The target is the putative pre-16S rRNA nuclease from the Terrabacteria group.

Target sequence: MRVLALDIGEVRIGVAVSDPTGRVASPVCVLPANEVLGCAAPFRRVLSDWEPELLVCGLPRTLVGQEGPQAARIRAQAEQVAATCGLPLEFVDERLSSAEAKRILRRQGLTERSMRGKVDMVAASLFLQSWLDARHV

Starting binder sequence: MSREELLENLEIFKRMIMGGASRRRLYEKQLVVVALFMDVDDDDDEEFRKSTIKTLYRAFEKIATSKADSPEMEKPRKELDELIEKLRQ

Co-folded model of the target and the binder:
Amino acid sequence: MRVLALDIGEVRIGVAVSDPTGRVASPVCVLPANEVLGCAAPFRRVLSDWEPELLVCGLPRTLVGQEGPQAARIRAQAEQVAATCGLPLEFVDERLSSAEAKRILRRQGLTERSMRGKVDMVAASLFLQSWLDARHV
Amino acid sequence: MSREELLENLEIFKRMIMGGASRRRLYEKQLVVVALFMDVDDDDDEEFRKSTIKTLYRAFEKIATSKADSPEMEKPRKELDELIEKLRQ
């Protein structure tokens, strides 16, 4: 099953995809949030190129397990996208994926300028990979 | 520029595979390779870009599910070699 992951931000949305057997996540792109939420042509091309069967969205969790205003907004936006695309939706805890994405890219020599525009898709790939790993028997 | 960085990281990735690097270390390098590839778009060849990304992702899948010395690794190694050769041209 091919899975598409979204790291929903206010300005940009990171996109990652799994292989068809759901084993390995890879970054795909970063799109303006309004193009994803509005299902504009660039996002529709992602859907046609990859033909996912499930959306997975990162959801920041508070330390006490409650959803704050940011998580509530992300949940509503993810549900809107899933309904528009006609895809089932699952959520995954993504509290630290952006920090981990930055650390990985920085360790490998990318400057802060070079990392700009890439962190969100790498964060999406990281939490998608965690979601895939948790589903292995 | 970005092409040179991509080439360097692909060569490192190959050596990490041959050296038996952990799956976590290989996955982190895969993320870097994809990120750098996004900067090397376009010699205005969208078909090359789509084909290359497809080749990379297929290789990543095989690497994640195979041992470094298994016969299944021959194809992804060969595909990586061919990609590096194309990028040097």

All structures here were modeled rather than measured, so every effect on binding is a prediction.

## Step 1: L31E

The binder's L31, in helix 2, lay against target P27, V122 and L126. With glutamate there, the design ranked far worse. No reliable bound arrangement emerged, probably because burying a charge among nonpolar side chains is costly.

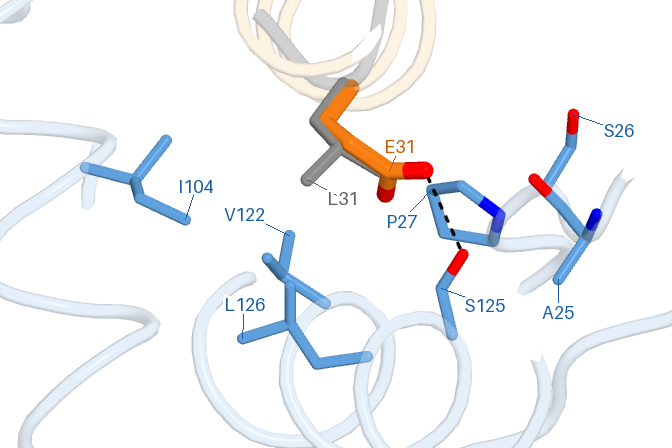
L31E near target P27, V122 and L126, with the old side chain gray, the new one orange and the target's residues blue. In every panel, a dashed line is a polar contact in that particular model; the description keeps to bonds found in a majority of the models.

## Step 2: L31G

The same leucine was next replaced by glycine. Predicted affinity fell sharply, and again the binder could not be placed with confidence. Glycine offers the nonpolar patch no side chain, and its flexibility may also have weakened the helix.

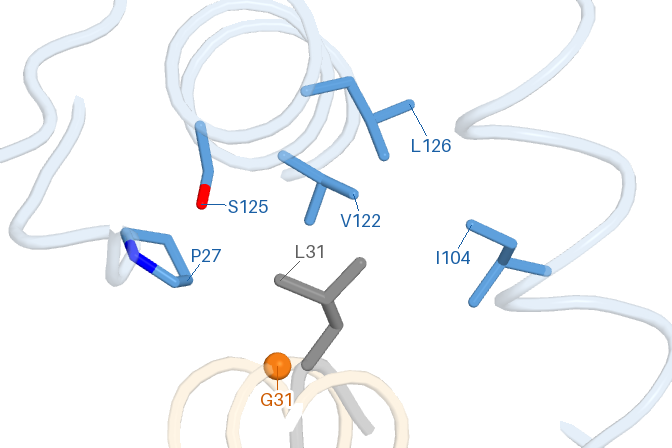
L31G near target P27, V122 and L126.

## Step 3: K50M/A64R

In binder helix 3, K50 had no stable partner and A64 touched target V24. The paired substitutions were predicted to diminish binding. M50 met target W50 and R64 formed a salt bridge with target D133, so the new contacts do not explain the result, and neither substitution can be blamed alone.

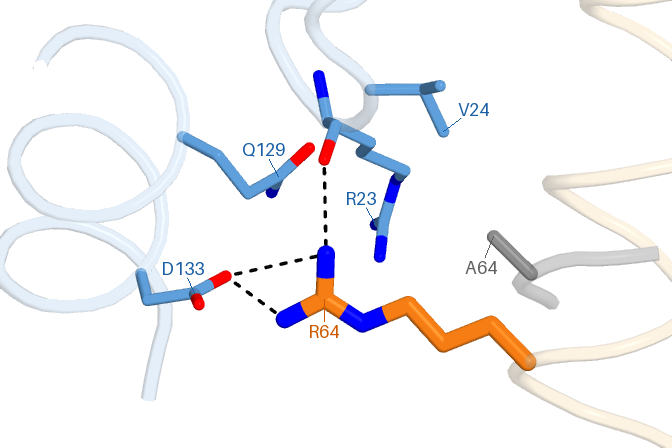
A64R near target V24 and D133.

## Step 4: L31Y

Tyrosine took the binder leucine's place against target P27, V122 and L126. The ranking hardly moved. The ring kept those partners and added target I104 and S125, but binder Y27 lost its hydrogen bonds to the target backbone and binder R24 its salt bridge to target E100. Extra packing may have been offset by disturbed neighbors.

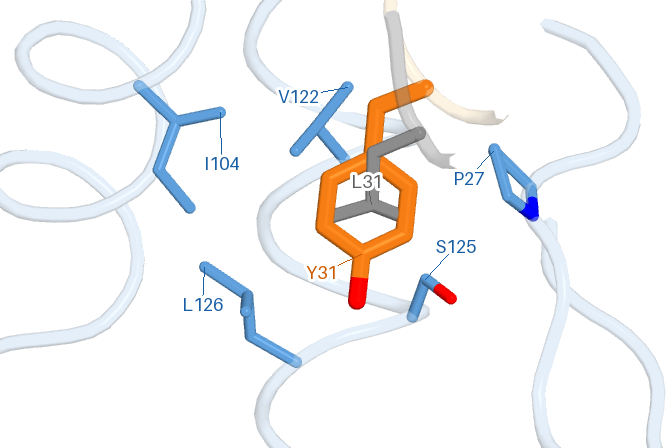
Y31 in place of L31, beside target P27, I104, V122, S125 and L126.

## Step 5: K29I

Binder K29, in helix 2, hydrogen-bonded to target Q108. The isoleucine variant was predicted to bind more weakly. It still touched Q108 but could not donate a hydrogen bond, suggesting that this spot prefers a polar partner.

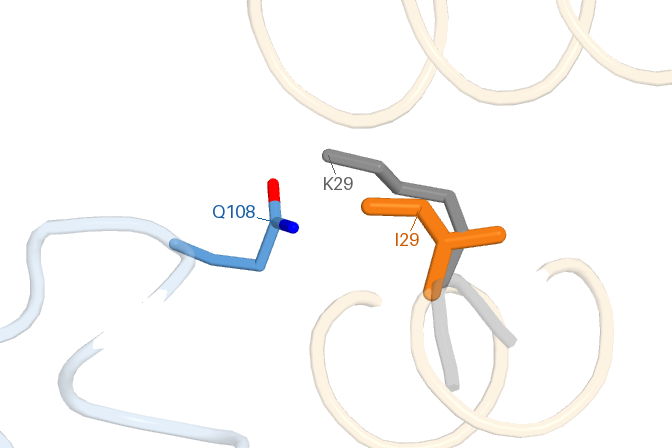
K29I beside target Q108.

## Step 6: E28K/V34L

Binder E28 touched target I104 and paired with R107, but sat near the like-charged E100; binder V34 rested on target P27. Predicted affinity was about unchanged. K28 kept I104 and paired with E100 instead, while binder R24 lost its own bridge to E100. L34 stayed on P27. The electrostatic gains and losses may have canceled.

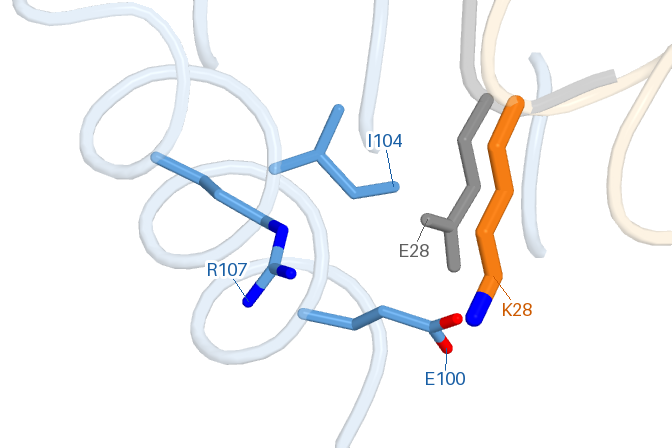
E28K near target E100, I104 and R107.

## Step 7: Y27S

Binder Y27, in helix 2, lay against target Q129 and hydrogen-bonded to S125 and the backbones of A25 and S125. Serine ranked worse, leaving the starting design still the best so far. S27 held no lasting contact, presumably being too short to fill the ring's space.

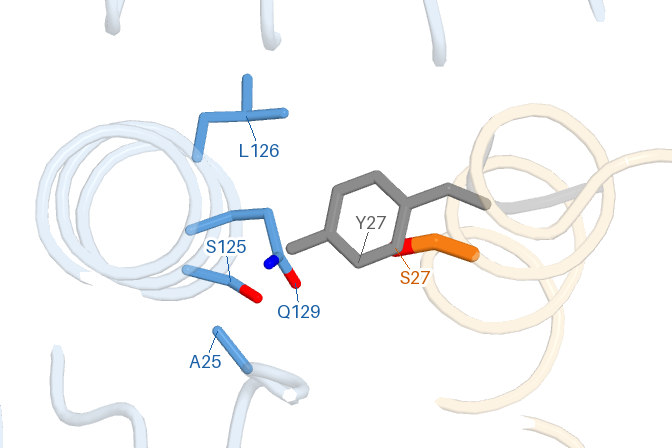
Y27S near target A25, S125 and Q129.

## Step 8: Y27F/Y57L

Binder Y27 lost the hydroxyl that bonded to target A25 and S125. Also replaced was Y57 in helix 3, which touched target S26 and W50 and hydrogen-bonded to the P27 backbone. The pair was predicted to boost binding and became the best design so far.

F27 settled against target L126 and Q129, and L57 against S18, D19, V24, A25 and S26. Binder R23 gained a salt bridge to target D133, and binder Q30 gained hydrogen bonds to target A25 and S26. The helices may have seated better, though this step could not divide the credit.

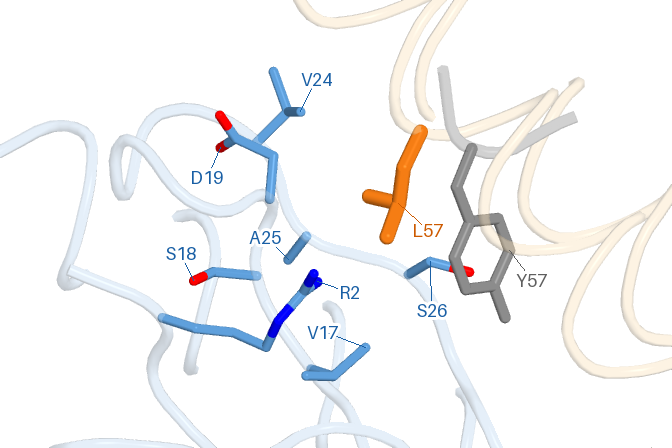
Y57L near target S18, D19, V24, A25 and S26.

## Step 9: E46L

Binder E46, in helix 3, only grazed target R45. Predicted affinity rose with leucine, which was carried forward. L46 packed against R45, a reminder that arginine's hydrocarbon stem can serve as a nonpolar surface, which probably helped here.

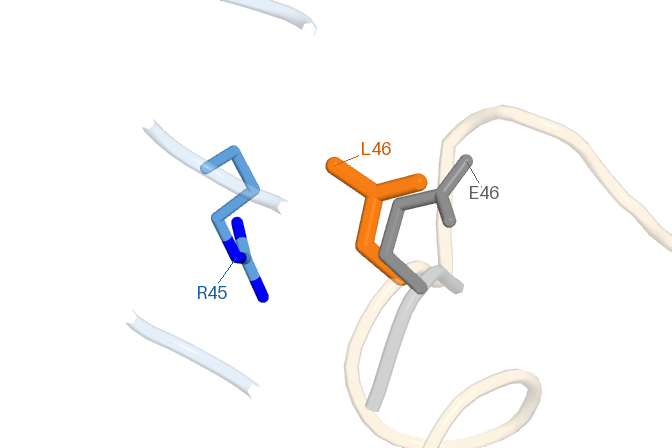
E46L beside target R45.

## Step 10: E61R

Binder E61, in helix 3, touched target V24 and the like-charged D19. Reversing its charge left the ranking essentially level, and the substitution was not kept. R61 formed a salt bridge with D19, but binder L57 lost contact with that residue, perhaps canceling the benefit.

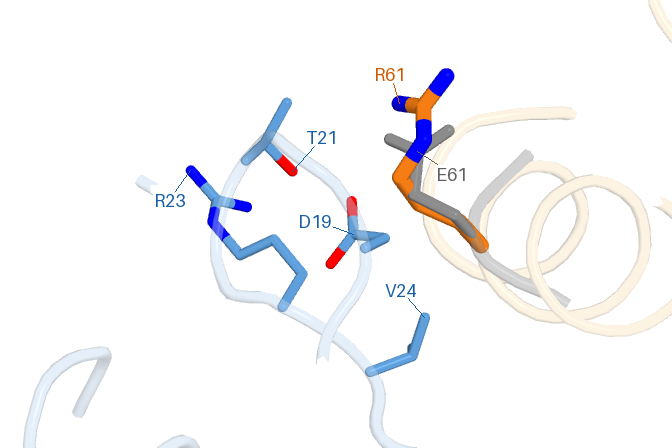
E61R near target D19 and V24.

## Step 11: V34Y/L46A

Binder V34 sat on target P27, and binder L46 on target R45. This double substitution was predicted to bind far more weakly. Y34 still touched P27, but A46 had no steady partner, and binder E47 lost its salt bridge to R45. Either the loosened hold on R45 or crowding by tyrosine could have been responsible.

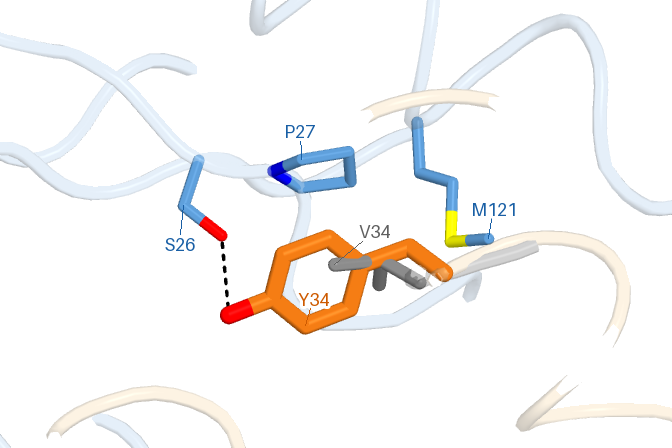
V34Y near target S26, P27 and M121.

## Step 12: V32F

Binder V32, in helix 2, rested against target Q108. Phenylalanine ranked far worse. It touched both Q108 and L110, while binder R23 lost a hydrogen bond to the target backbone. The contacts hardly account for so large a drop, though the bulky ring may have shifted the helix.

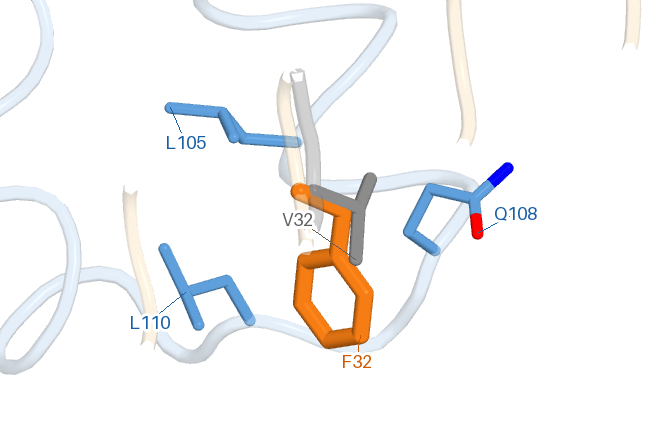
V32F near target L105, Q108 and L110.

## Step 13: R23L

The binder's R23, in helix 2, paired with target D133 and hydrogen-bonded to the backbone of the target's own R23. Leucine lowered predicted affinity. It made no stable contact, probably because it lacked both arginine's reach and its charged, hydrogen-bonding tip.

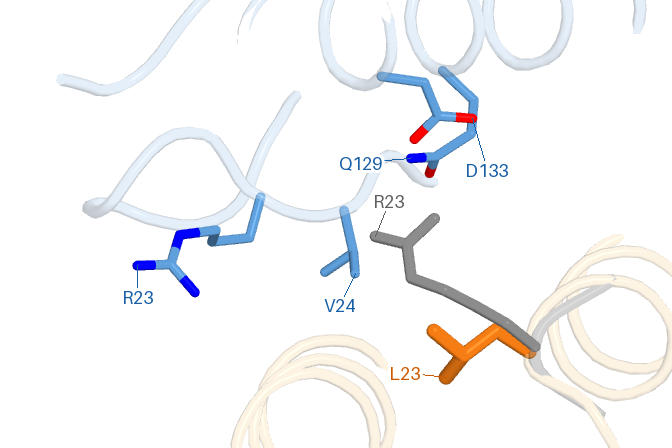
Binder R23L near target R23 and D133.

## Step 14: F27Y

Binder F27, which lay against target L126 and Q129, was returned to tyrosine. The reversal was predicted to diminish binding. Y27 regained hydrogen bonds to target S125 but lacked the L126 contact, and binder Q30 lost its bond to target S26. This isolated a preference for phenylalanine alongside L57, perhaps because the hydroxyl's bonds did not repay its removal from water.

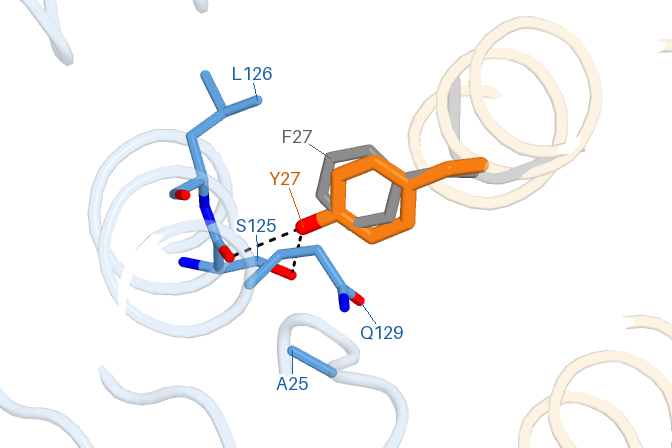
F27Y near target S125, L126 and Q129.

## Step 15: Q30R

Binder Q30, in helix 2, hydrogen-bonded to target S26 and the A25 backbone. With arginine, predicted affinity fell steeply. R30 kept only the A25 bond, and binder R23 lost both of its polar links. A longer, positive side chain may have crowded or repelled that nearby arginine.

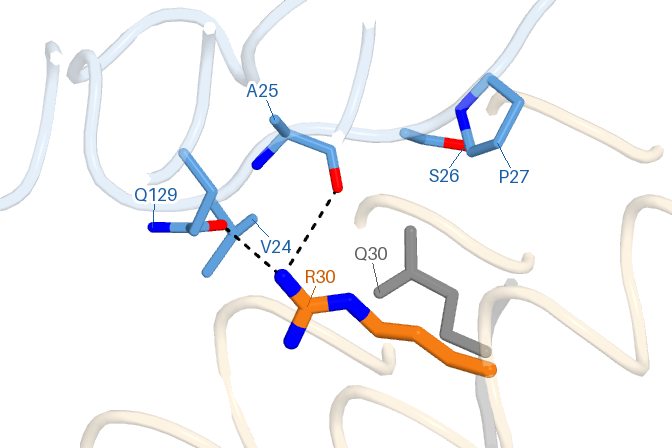
Q30R near target A25 and S26.

## Step 16: L31A

In the best design so far, binder L31 touched target P27, I104, V122 and L126. Alanine ranked better and was kept. A31 touched only P27 and V122, but binder F27 gained target S125 and binder V34 gained target M121.

A methyl group may have let the helix settle closer while keeping the nonpolar contact and helical preference that glycine lacked. Tyrosine had been tolerated in the starting design, so the site seemed to have no strict size limit.

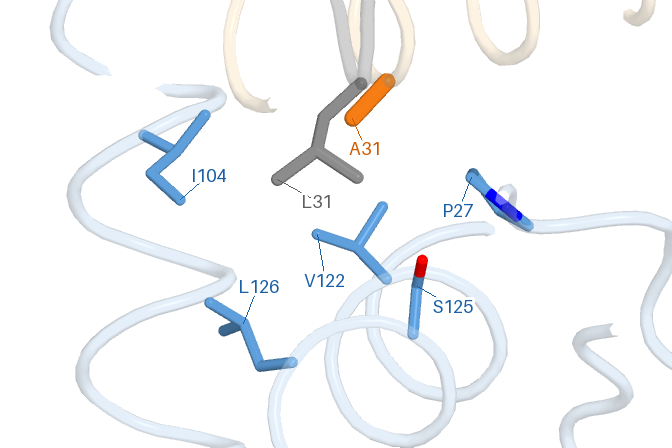
L31A near target P27, I104, V122 and L126.

## Step 17: F60L

Binder F60, in helix 3, lay against target V24. The leucine variant was predicted to bind more weakly. L60 still touched V24, but binder K54 lost a hydrogen bond to the target D49 backbone. The smaller side chain may have supported the helix less well, though the contacts leave this uncertain.

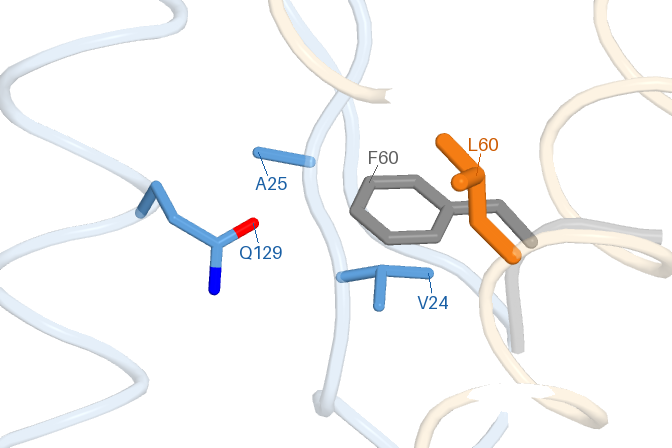
F60L near target V24, A25 and Q129.

## The resulting design

The best design overall came from step 16 and carried Y27F/L31A/E46L/Y57L. It ranked far better than the start, with a confidently modeled interface.

Final binder sequence: MSREELLENLEIFKRMIMGGASRRRLFEKQAVVVALFMDVDDDDDLEFRKSTIKTLLRAFEKIATSKADSPEMEKPRKELDELIEKLRQ

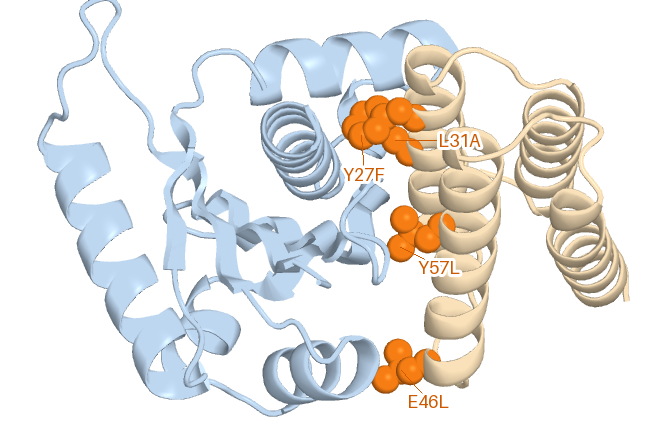
The final complex, with the target pale blue, the binder pale orange and the side chains that differ from the start as orange spheres.

## What this target wants

On binder helix 2, the predictions favor a nonpolar center: phenylalanine at 27 against target S125, L126 and Q129, alanine at 31 against P27 and V122, and valines retained at 32 and 34. Around it they favor polar side chains of suitable reach: arginine at 23 for target D133, lysine at 29 for Q108 and glutamine at 30 for the A25 backbone.

On helix 3, they favor leucine at 46 against target R45 and phenylalanine at 60 against V24. Leucine at 57 covers target S18, D19 and V24 to S26, although it was never tested alone.

The predictions argue against glutamate or glycine at binder position 31, serine at 27, a bulky ring at 32, arginine at 30, and nonpolar replacements at 23 or 29. New salt bridges at 28, 61 and 64 came with no net predicted gain, so an added contact is best judged together with what its neighbors lose.